Working through single replacements in a nanobody against an LytTR family protein

The target is a putative LytTR family DNA-binding protein from Flavihumibacter petaseus.

Target sequence (possibly one domain of the protein): MENETIMQIDQIWVRKRGSLIPVPVMAIQYISVVNQHCMIHAGEFTLQVRYNLGTLQEWLPNDVFFRVHRKYVVNAKFVTTLRRNSVNIGEMQFPLSRANRRRLFEVLSQNRIGRRRRKASKPGLGA

Starting nanobody, with residues numbered sequentially along the chain: DVQLVESGGGLVQPGGSLRLSCAASESIAGWNTLAWYRQGPGEQRELVAVILKSGKTDYADSVKGRFTISRDNAKNMVYLLMSNLRPEDTAVYYCNRRFSGPWGQGTQVTVSS

Here is the predicted structure of the unmutated complex.
Amino acid sequence: MENETIMQIDQIWVRKRGSLIPVPVMAIQYISVVNQHCMIHAGEFTLQVRYNLGTLQEWLPNDVFFRVHRKYVVNAKFVTTLRRNSVNIGEMQFPLSRANRRRLFEVLSQNRIGRRRRKASKPGLGA
Amino acid sequence: DVQLVESGGGLVQPGGSLRLSCAASESIAGWNTLAWYRQGPGEQRELVAVILKSGKTDYADSVKGRFTISRDNAKNMVYLLMSNLRPEDTAVYYCNRRFSGPWGQGTQVTVSS
């Protein structure tokens, strides 16, 4: 019998040295596949999980987590640099397809183009 | 910005049923996850039900067998059918794209004994 398992509300529980450790979903910076093992990268933690990348991607919000390569999913909120054919999270560089670059650029542009606060600070701020 | 607007709450007797609706301001067909949460008085918001793009669902143990989540991609609607309601189901119910904010106003469900 196959059982369907709900993921934790805001966390993924992973096993590390026999202990279960909660990893908040929104603290995940990127997910990689190394030697057929799926690795979650969250700040100081790099943790192996038993899920394949496709399964993890299905459970993650696709307006935040972008599949940029067959081996990588990145969290757009941690992107530090967007390049012509790649994207960076700090020092980590990931290859990036044209389709994913366009979508990722749109998300990142919202943060760069944000509304001007000076003009609307007094009369229009409290909408 | 995406808006999700909850409705369908109300006052119901124990054992009763309600159907909550959530209307989205844009197409949900491509969204991987949609969920219902609830928050009772003095409690933290908790996940009640989730539905994936594939149609796969999962539920909190406390509501399993009594609640059914569904999505209608053509109408941009998410539903929660609640049956055999209990006083402990009293809460404000919210729909959300899971892990994404902001939250809407929610819809109040009150199950009075």

All structures here are computed, and each effect comes from comparing how a structure prediction model rated the interfaces, so nothing below was measured.

The first variant was Leu52Pro, in the CDR2 loop. In the template, binder Leu52 packed against target Glu58 and Trp59, which sit on a helix. Relative to the template, Leu52Pro was predicted to weaken the association with the target by a large margin, so Leu52 stayed. The model could not place the variant confidently, so there are no new contacts to read. Proline is a rigid residue that restricts the backbone, and this may have disturbed the loop.

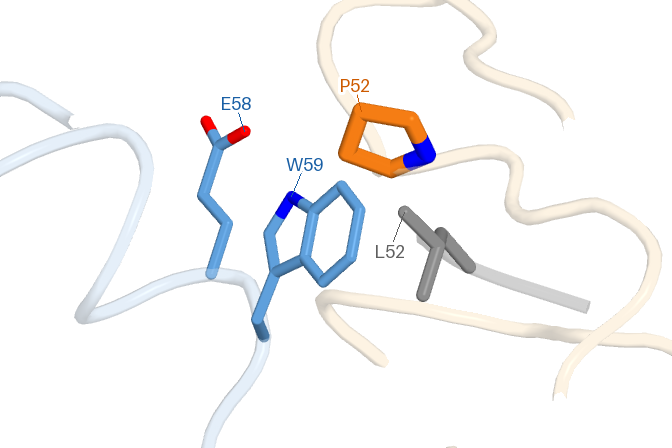
Close-up of Leu52Pro with target Glu58 and Trp59; the old side chain is gray, the new one orange and the target's residues blue. Each close-up shows one of several predicted models, with close polar atoms joined by dashes; the text follows the consensus of the predictions, so the two can differ.

Next came Asp58Leu, also in CDR2. Binder Asp58 had only a marginal contact with target Glu4. Entry Asp58Leu — predicted effect: roughly neutral for binding, and the template was left unchanged. The pose shifted, and Leu58 now packed on target Ile9. Binder Val50 also reached Ile9, while Ser54 and Arg98 picked up hydrogen bonds to Glu58 and to the backbone of Trp59. A greasy side chain suits Ile9, but the contacts don't show why these additions brought no net gain.

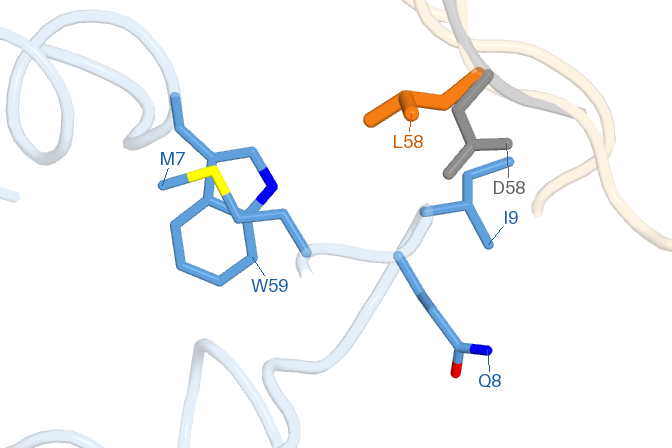
Close-up of Asp58Leu with target Met7, Gln8, Ile9 and Trp59, the old binder laid onto the new pose.

Asn32Leu moved the work to CDR1. The side chain of binder Asn32 hydrogen-bonded to the backbone of target Gln57 and Leu60 and to Asn62, and it packed on Asn62 as well. The residue's own backbone made another hydrogen bond to Asn62. Status of Asn32Leu: predicted affinity was greatly diminished versus the template, and Asn32 was retained. No reliable pose came back. Leucine is close in size but cannot form side-chain hydrogen bonds, which probably left those polar partners unsatisfied.

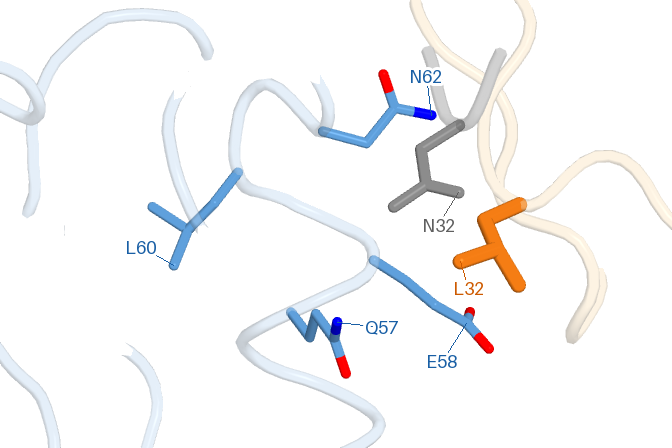
Close-up of Asn32Leu with target Gln57, Glu58, Leu60 and Asn62.

One position along in CDR1, the variant was Thr33Ile. Binder Thr33 packed on target Trp59. Taken on its own, Thr33Ile appears to favor binding in the predictions, a plain improvement, and it was carried into the template. Ile33 kept the Trp59 contact and added target Pro61, while binder Leu47 now also packed on Asp10. The likely reason is that a larger, fully nonpolar side chain covers more of this hydrophobic patch.

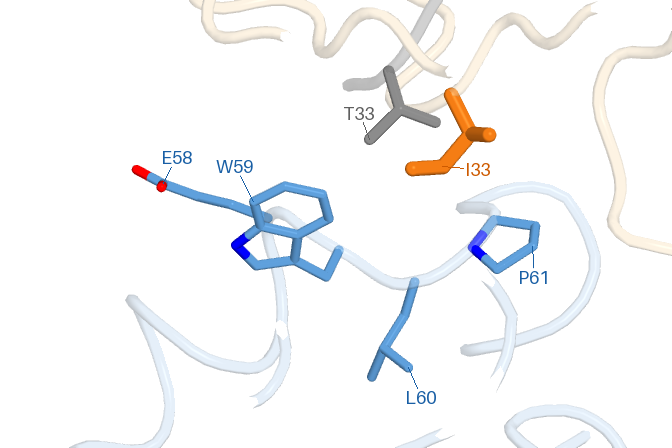
Close-up of Thr33Ile with target Glu58, Trp59, Leu60 and Pro61.

With Ile33 in place, Leu52Trp was tried. Leu52 was still packed on target Glu58 and Trp59. Curator note — with Leu52Trp in place, the binder is predicted to bind the target much worse, so the template did not change. The model gave no trustworthy placement for Trp52. Tryptophan is far bulkier than leucine, and there may simply not be room for it beside Glu58 and Trp59.

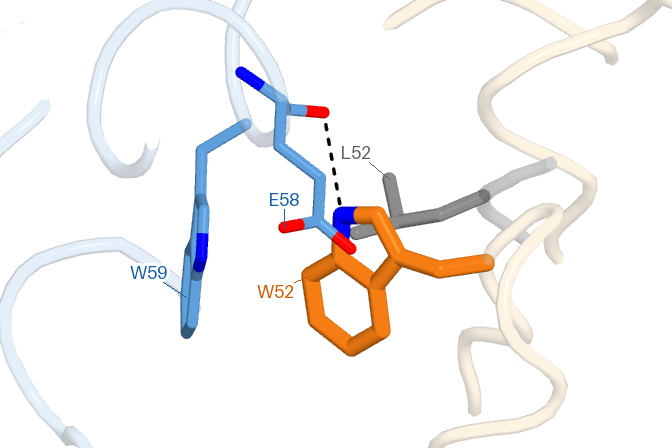
Close-up of Leu52Trp with target Glu58 and Trp59.

Leu52Tyr put a different aromatic ring at the same CDR2 position, against the same two target residues. Relative to the template, Leu52Tyr was predicted to weaken the association strongly, and Leu52 was kept. Once more the pose was too uncertain to interpret. Tyrosine is also larger than leucine, and it carries a polar hydroxyl, so a poor fit in size is a reasonable guess here too.

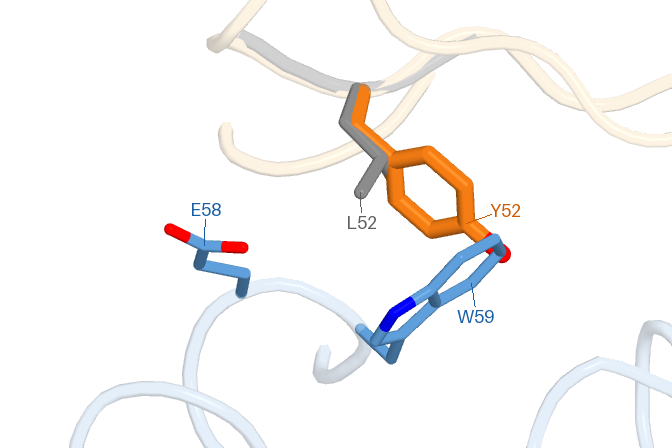
Close-up of Leu52Tyr with target Glu58 and Trp59, the variant laid onto the earlier design's pose.

Asn32Thr returned to CDR1, where Asn32 held its hydrogen bonds to the backbone of target Gln57 and Leu60 and its contacts with Asn62. Entry Asn32Thr — predicted effect: highly unfavorable for binding, with the template unchanged. No dependable pose was obtained. Threonine is polar, but it is smaller and lacks the amide group, so it probably cannot reproduce the same set of hydrogen bonds.

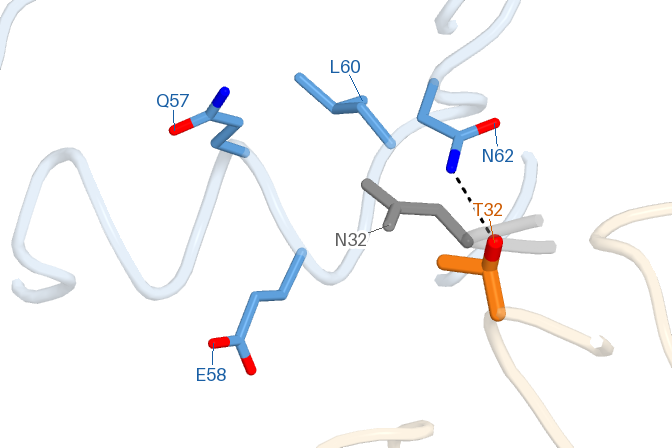
Close-up of Asn32Thr with target Gln57, Glu58, Leu60 and Asn62.

Asn32Asp was a subtler test, because aspartate is nearly the same size and shape as asparagine. The contacts at stake were the same ones, to target Gln57, Leu60 and Asn62. Status of Asn32Asp: predicted affinity was severely diminished versus the template, and Asn32 stayed. The binder could not be positioned with confidence. Since size hardly changes, the likely culprit is swapping a neutral amide for a negative charge.

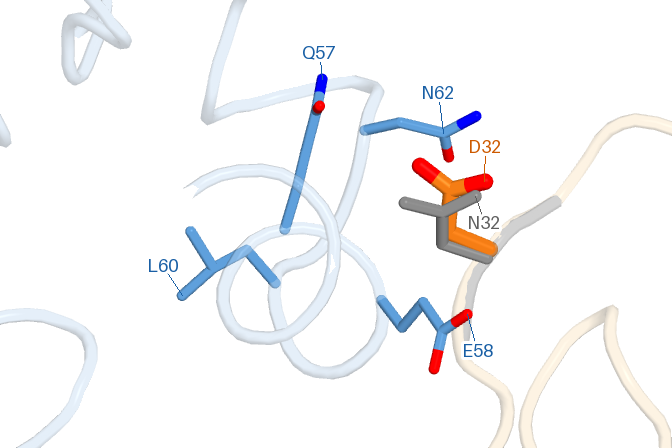
Close-up of Asn32Asp with target Gln57, Glu58, Leu60 and Asn62, the variant laid onto the earlier design's pose.

Phe99Tyr was in CDR3. Binder Phe99 packed on target Asp10, Val25 and Pro61. Taken on its own, Phe99Tyr appears to favor binding strongly in the predictions, and Tyr99 became part of the template. All three packing contacts survived, and the Tyr99 side chain added a hydrogen bond to the backbone of target Trp59. Elsewhere, binder Tyr37 hydrogen-bonded to Asp10 and Val50 packed on Trp59. The likely gain is an aromatic ring that stays put while its new hydroxyl finds a polar partner.

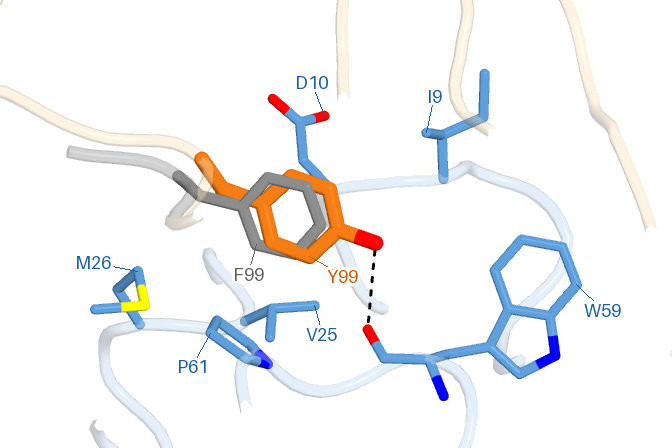
Close-up of Phe99Tyr with target Ile9, Asp10, Val25, Met26, Trp59 and Pro61.

Asn32Leu was then repeated on this updated template. Asn32 still hydrogen-bonded through its side chain to the backbone of target Gln57 and Leu60, and through its own backbone to Asn62, which it also packed against. Curator note — with Asn32Leu in place, the binder is predicted to bind the target far worse, so Asn32 remained. There was no confident placement on this background either. As before, the lost side-chain hydrogen bonding is the probable reason.

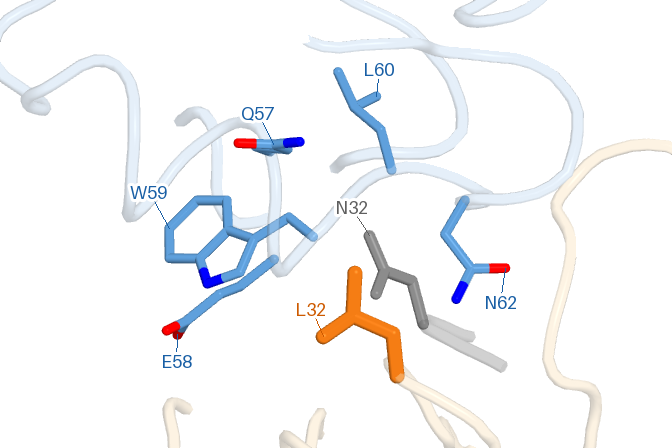
Close-up of Asn32Leu on the updated template with target Gln57, Glu58, Trp59, Leu60 and Asn62.

Tyr99Arg tested a positive charge in CDR3, where Tyr99 packed on target Asp10, Val25 and Pro61 and hydrogen-bonded to the backbone of Trp59. Relative to the template, Tyr99Arg was predicted to weaken the association greatly, and Tyr99 was kept. The pose shifted. Arg99 formed a salt bridge with Asp10, but the contacts with Val25, Pro61 and Trp59 were gone. One new charge pair apparently did not make up for the lost aromatic packing.

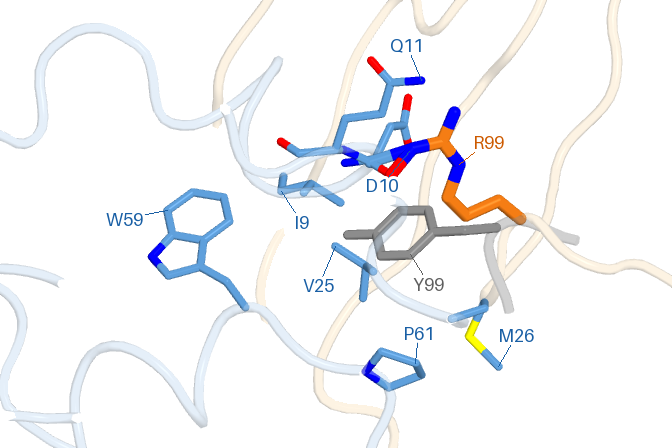
Close-up of Tyr99Arg with target Ile9, Asp10, Gln11, Val25, Met26, Trp59 and Pro61.

Tyr99Leu asked whether a nonpolar side chain without a ring would do against the same residues. Entry Tyr99Leu — predicted effect: unfavorable for binding, by a plain margin, and the template was unchanged. Leu99 packed on target Ile9, Asp10 and Pro61 but lost Val25 and the hydrogen bond to Trp59. Binder Arg98 also stopped packing on Val64. Leucine keeps some hydrophobic contact but has neither ring nor hydroxyl, which fits the decline.

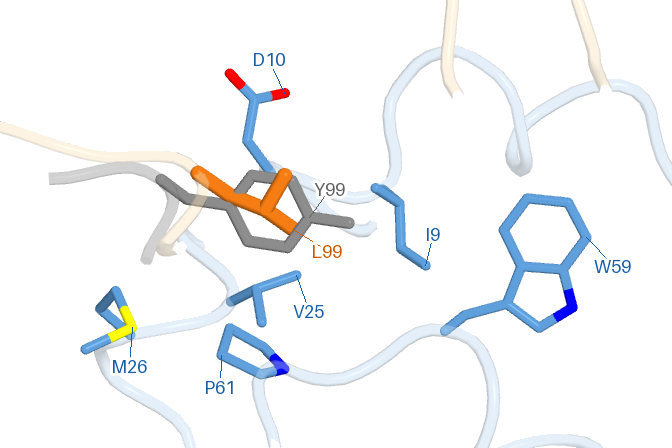
Close-up of Tyr99Leu with target Ile9, Asp10, Val25, Met26, Trp59 and Pro61.

Asn32Glu brought a longer, negatively charged side chain to the CDR1 site facing target Gln57, Leu60 and Asn62. Status of Asn32Glu: predicted affinity was heavily diminished versus the template, and Asn32 stayed. The binder adopted a different pose, in which Glu32 packed on and hydrogen-bonded to Trp59 and none of the original Asn32 contacts remained. The added length and charge probably don't suit the original site.

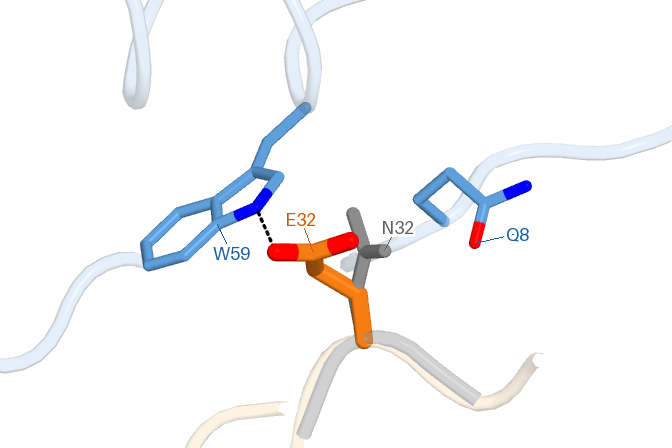
Close-up of Asn32Glu with target Gln8 and Trp59, the old binder laid onto the new pose.

Asn32Tyr tried a large aromatic at that position, again in place of the contacts with target Gln57, Leu60 and Asn62. Taken on its own, Asn32Tyr appears to disfavor binding severely in the predictions, so the template was untouched. The model did not commit to a pose. Tyrosine can hydrogen-bond, but it is much larger than asparagine and likely too big for this spot.

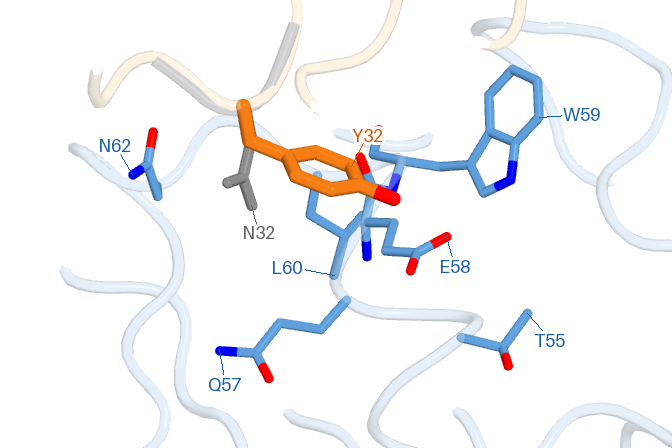
Close-up of Asn32Tyr with target Thr55, Gln57, Glu58, Trp59, Leu60 and Asn62, the variant laid onto the earlier design's pose.

Arg98Gly removed a whole side chain from CDR3. Binder Arg98 formed a salt bridge with target Asp63 and packed on Pro61, Asp63 and Val64. Curator note — with Arg98Gly in place, the binder is predicted to bind the target worse, a plain loss, and Arg98 was retained. Gly98 made only slight contact with Pro61. Binder Val50 and Asp58 also lost packing, though Tyr99 gained Met26. Losing the positive charge opposite Asp63 is the simplest explanation.

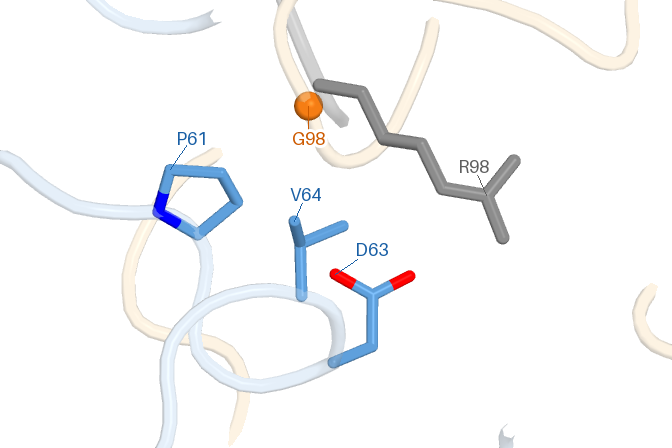
Close-up of Arg98Gly with target Pro61, Asp63 and Val64.

Arg98Val put a small hydrophobic residue there instead, facing the same Pro61, Asp63 and Val64. Relative to the template, Arg98Val was predicted to weaken the association by a wide margin, and Arg98 stayed. No pose could be trusted. Valine also lacks the charge to pair with Asp63, but the contacts don't explain why it fared worse than glycine.

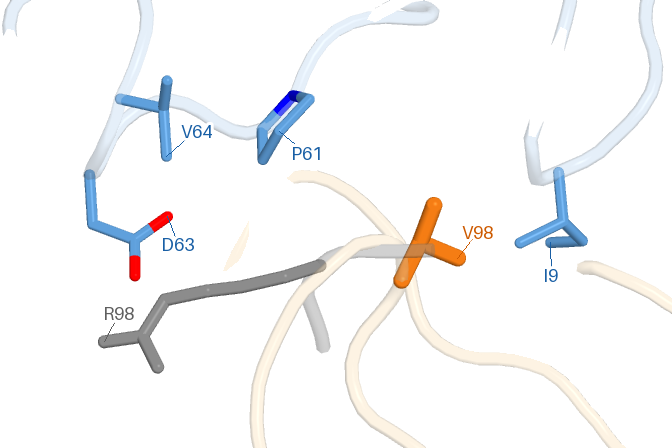
Close-up of Arg98Val with target Ile9, Pro61, Asp63 and Val64.

Leu52Ile made a small change in CDR2, where Leu52 packed on target Glu58 and Trp59. Entry Leu52Ile — predicted effect: favorable for binding, a plain gain, and Ile52 entered the template. Ile52 packed on the same two residues and no other contact changed. The listed contacts therefore don't explain the improvement; a slightly better fit of the branched side chain is only a guess.

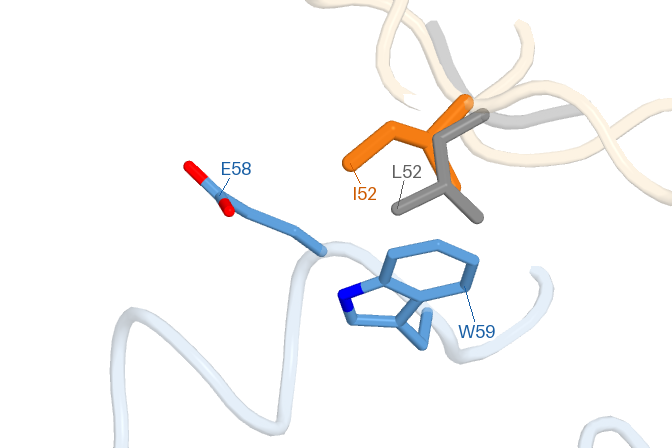
Close-up of Leu52Ile with target Glu58 and Trp59.

Ile33Ser replaced the CDR1 isoleucine that packed on target Trp59 and Pro61. Status of Ile33Ser: predicted affinity was drastically diminished versus the template, and Ile33 was kept. Ser33 only grazed Glu58, Trp59, Leu60 and Pro61. Binder Asn32 and Arg97 gained hydrogen bonds to Asn62, while Tyr37 lost its bond to Asp10. Serine is small and polar, so the loss of hydrophobic cover probably outweighed those gains.

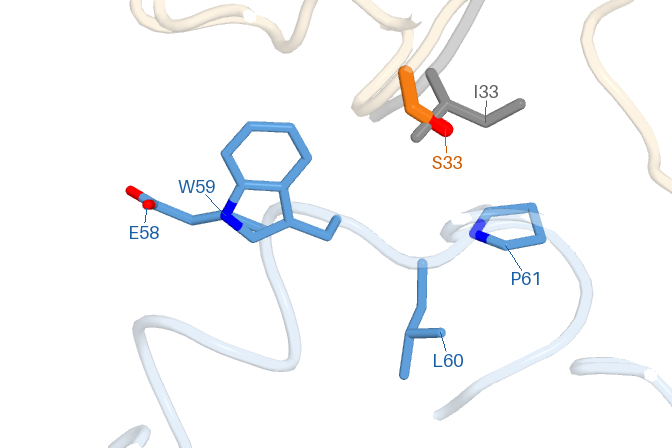
Close-up of Ile33Ser with target Glu58, Trp59, Leu60 and Pro61.

Ile52Gly stripped the CDR2 side chain that packed on target Glu58 and Trp59. Taken on its own, Ile52Gly appears to disfavor binding very strongly in the predictions, and Ile52 stayed. No confident pose emerged. Glycine has no side chain to pack with and makes the backbone more flexible, and either could contribute.

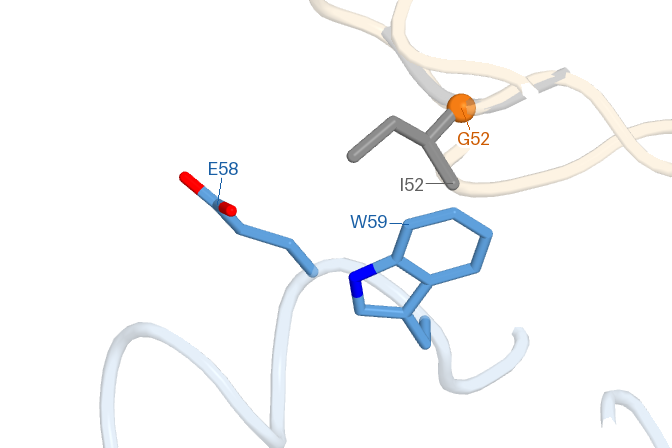
Close-up of Ile52Gly with target Glu58 and Trp59, the variant laid onto the earlier design's pose.

The best design overall therefore carries Thr33Ile/Leu52Ile/Phe99Tyr, and it is predicted to bind far better than the starting nanobody.

Final nanobody: DVQLVESGGGLVQPGGSLRLSCAASESIAGWNILAWYRQGPGEQRELVAVIIKSGKTDYADSVKGRFTISRDNAKNMVYLLMSNLRPEDTAVYYCNRRYSGPWGQGTQVTVSS

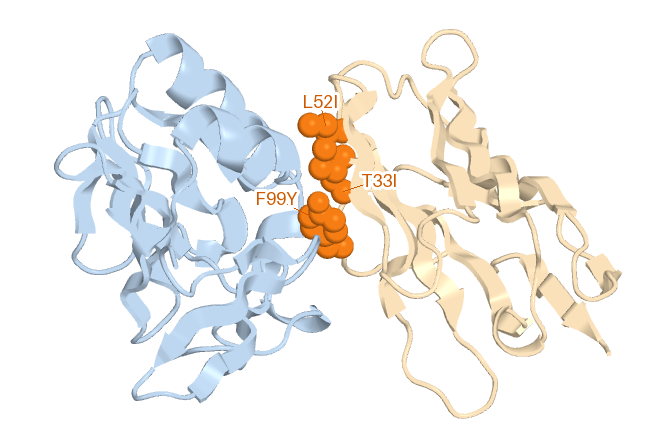
The whole final complex, with the target pale blue, the binder pale orange and the side chains that differ from the start shown as orange spheres.

What do the predictions favor against this target? At binder position 32, they favor asparagine: a compact, neutral amide that hydrogen-bonds to the backbone of target Gln57 and Leu60. Leucine, threonine, aspartate, glutamate and tyrosine all did much worse, so avoid changing its size, charge or polarity. At position 33, facing Trp59 and Pro61, they favor a branched hydrophobic side chain: isoleucine beat threonine, and serine was very poor.

Position 52, against Glu58 and Trp59, favors a mid-sized aliphatic residue, with isoleucine ahead of leucine. Avoid proline, glycine and the large aromatics there. Position 99 favors tyrosine, which packs on Asp10, Val25 and Pro61 and also hydrogen-bonds to the Trp59 backbone. Phenylalanine lacks that bond, and leucine and arginine were poorer substitutes for tyrosine. Position 98 favors arginine, close to the negative charge of Asp63, though only glycine and valine were compared with it. Position 58 looked tolerant, but its one replacement was tested before the other changes were in place, so that may not hold in the final design. Binder Arg97 also forms a salt bridge with Asp63 in the final model, but it was never varied, so its importance remains open.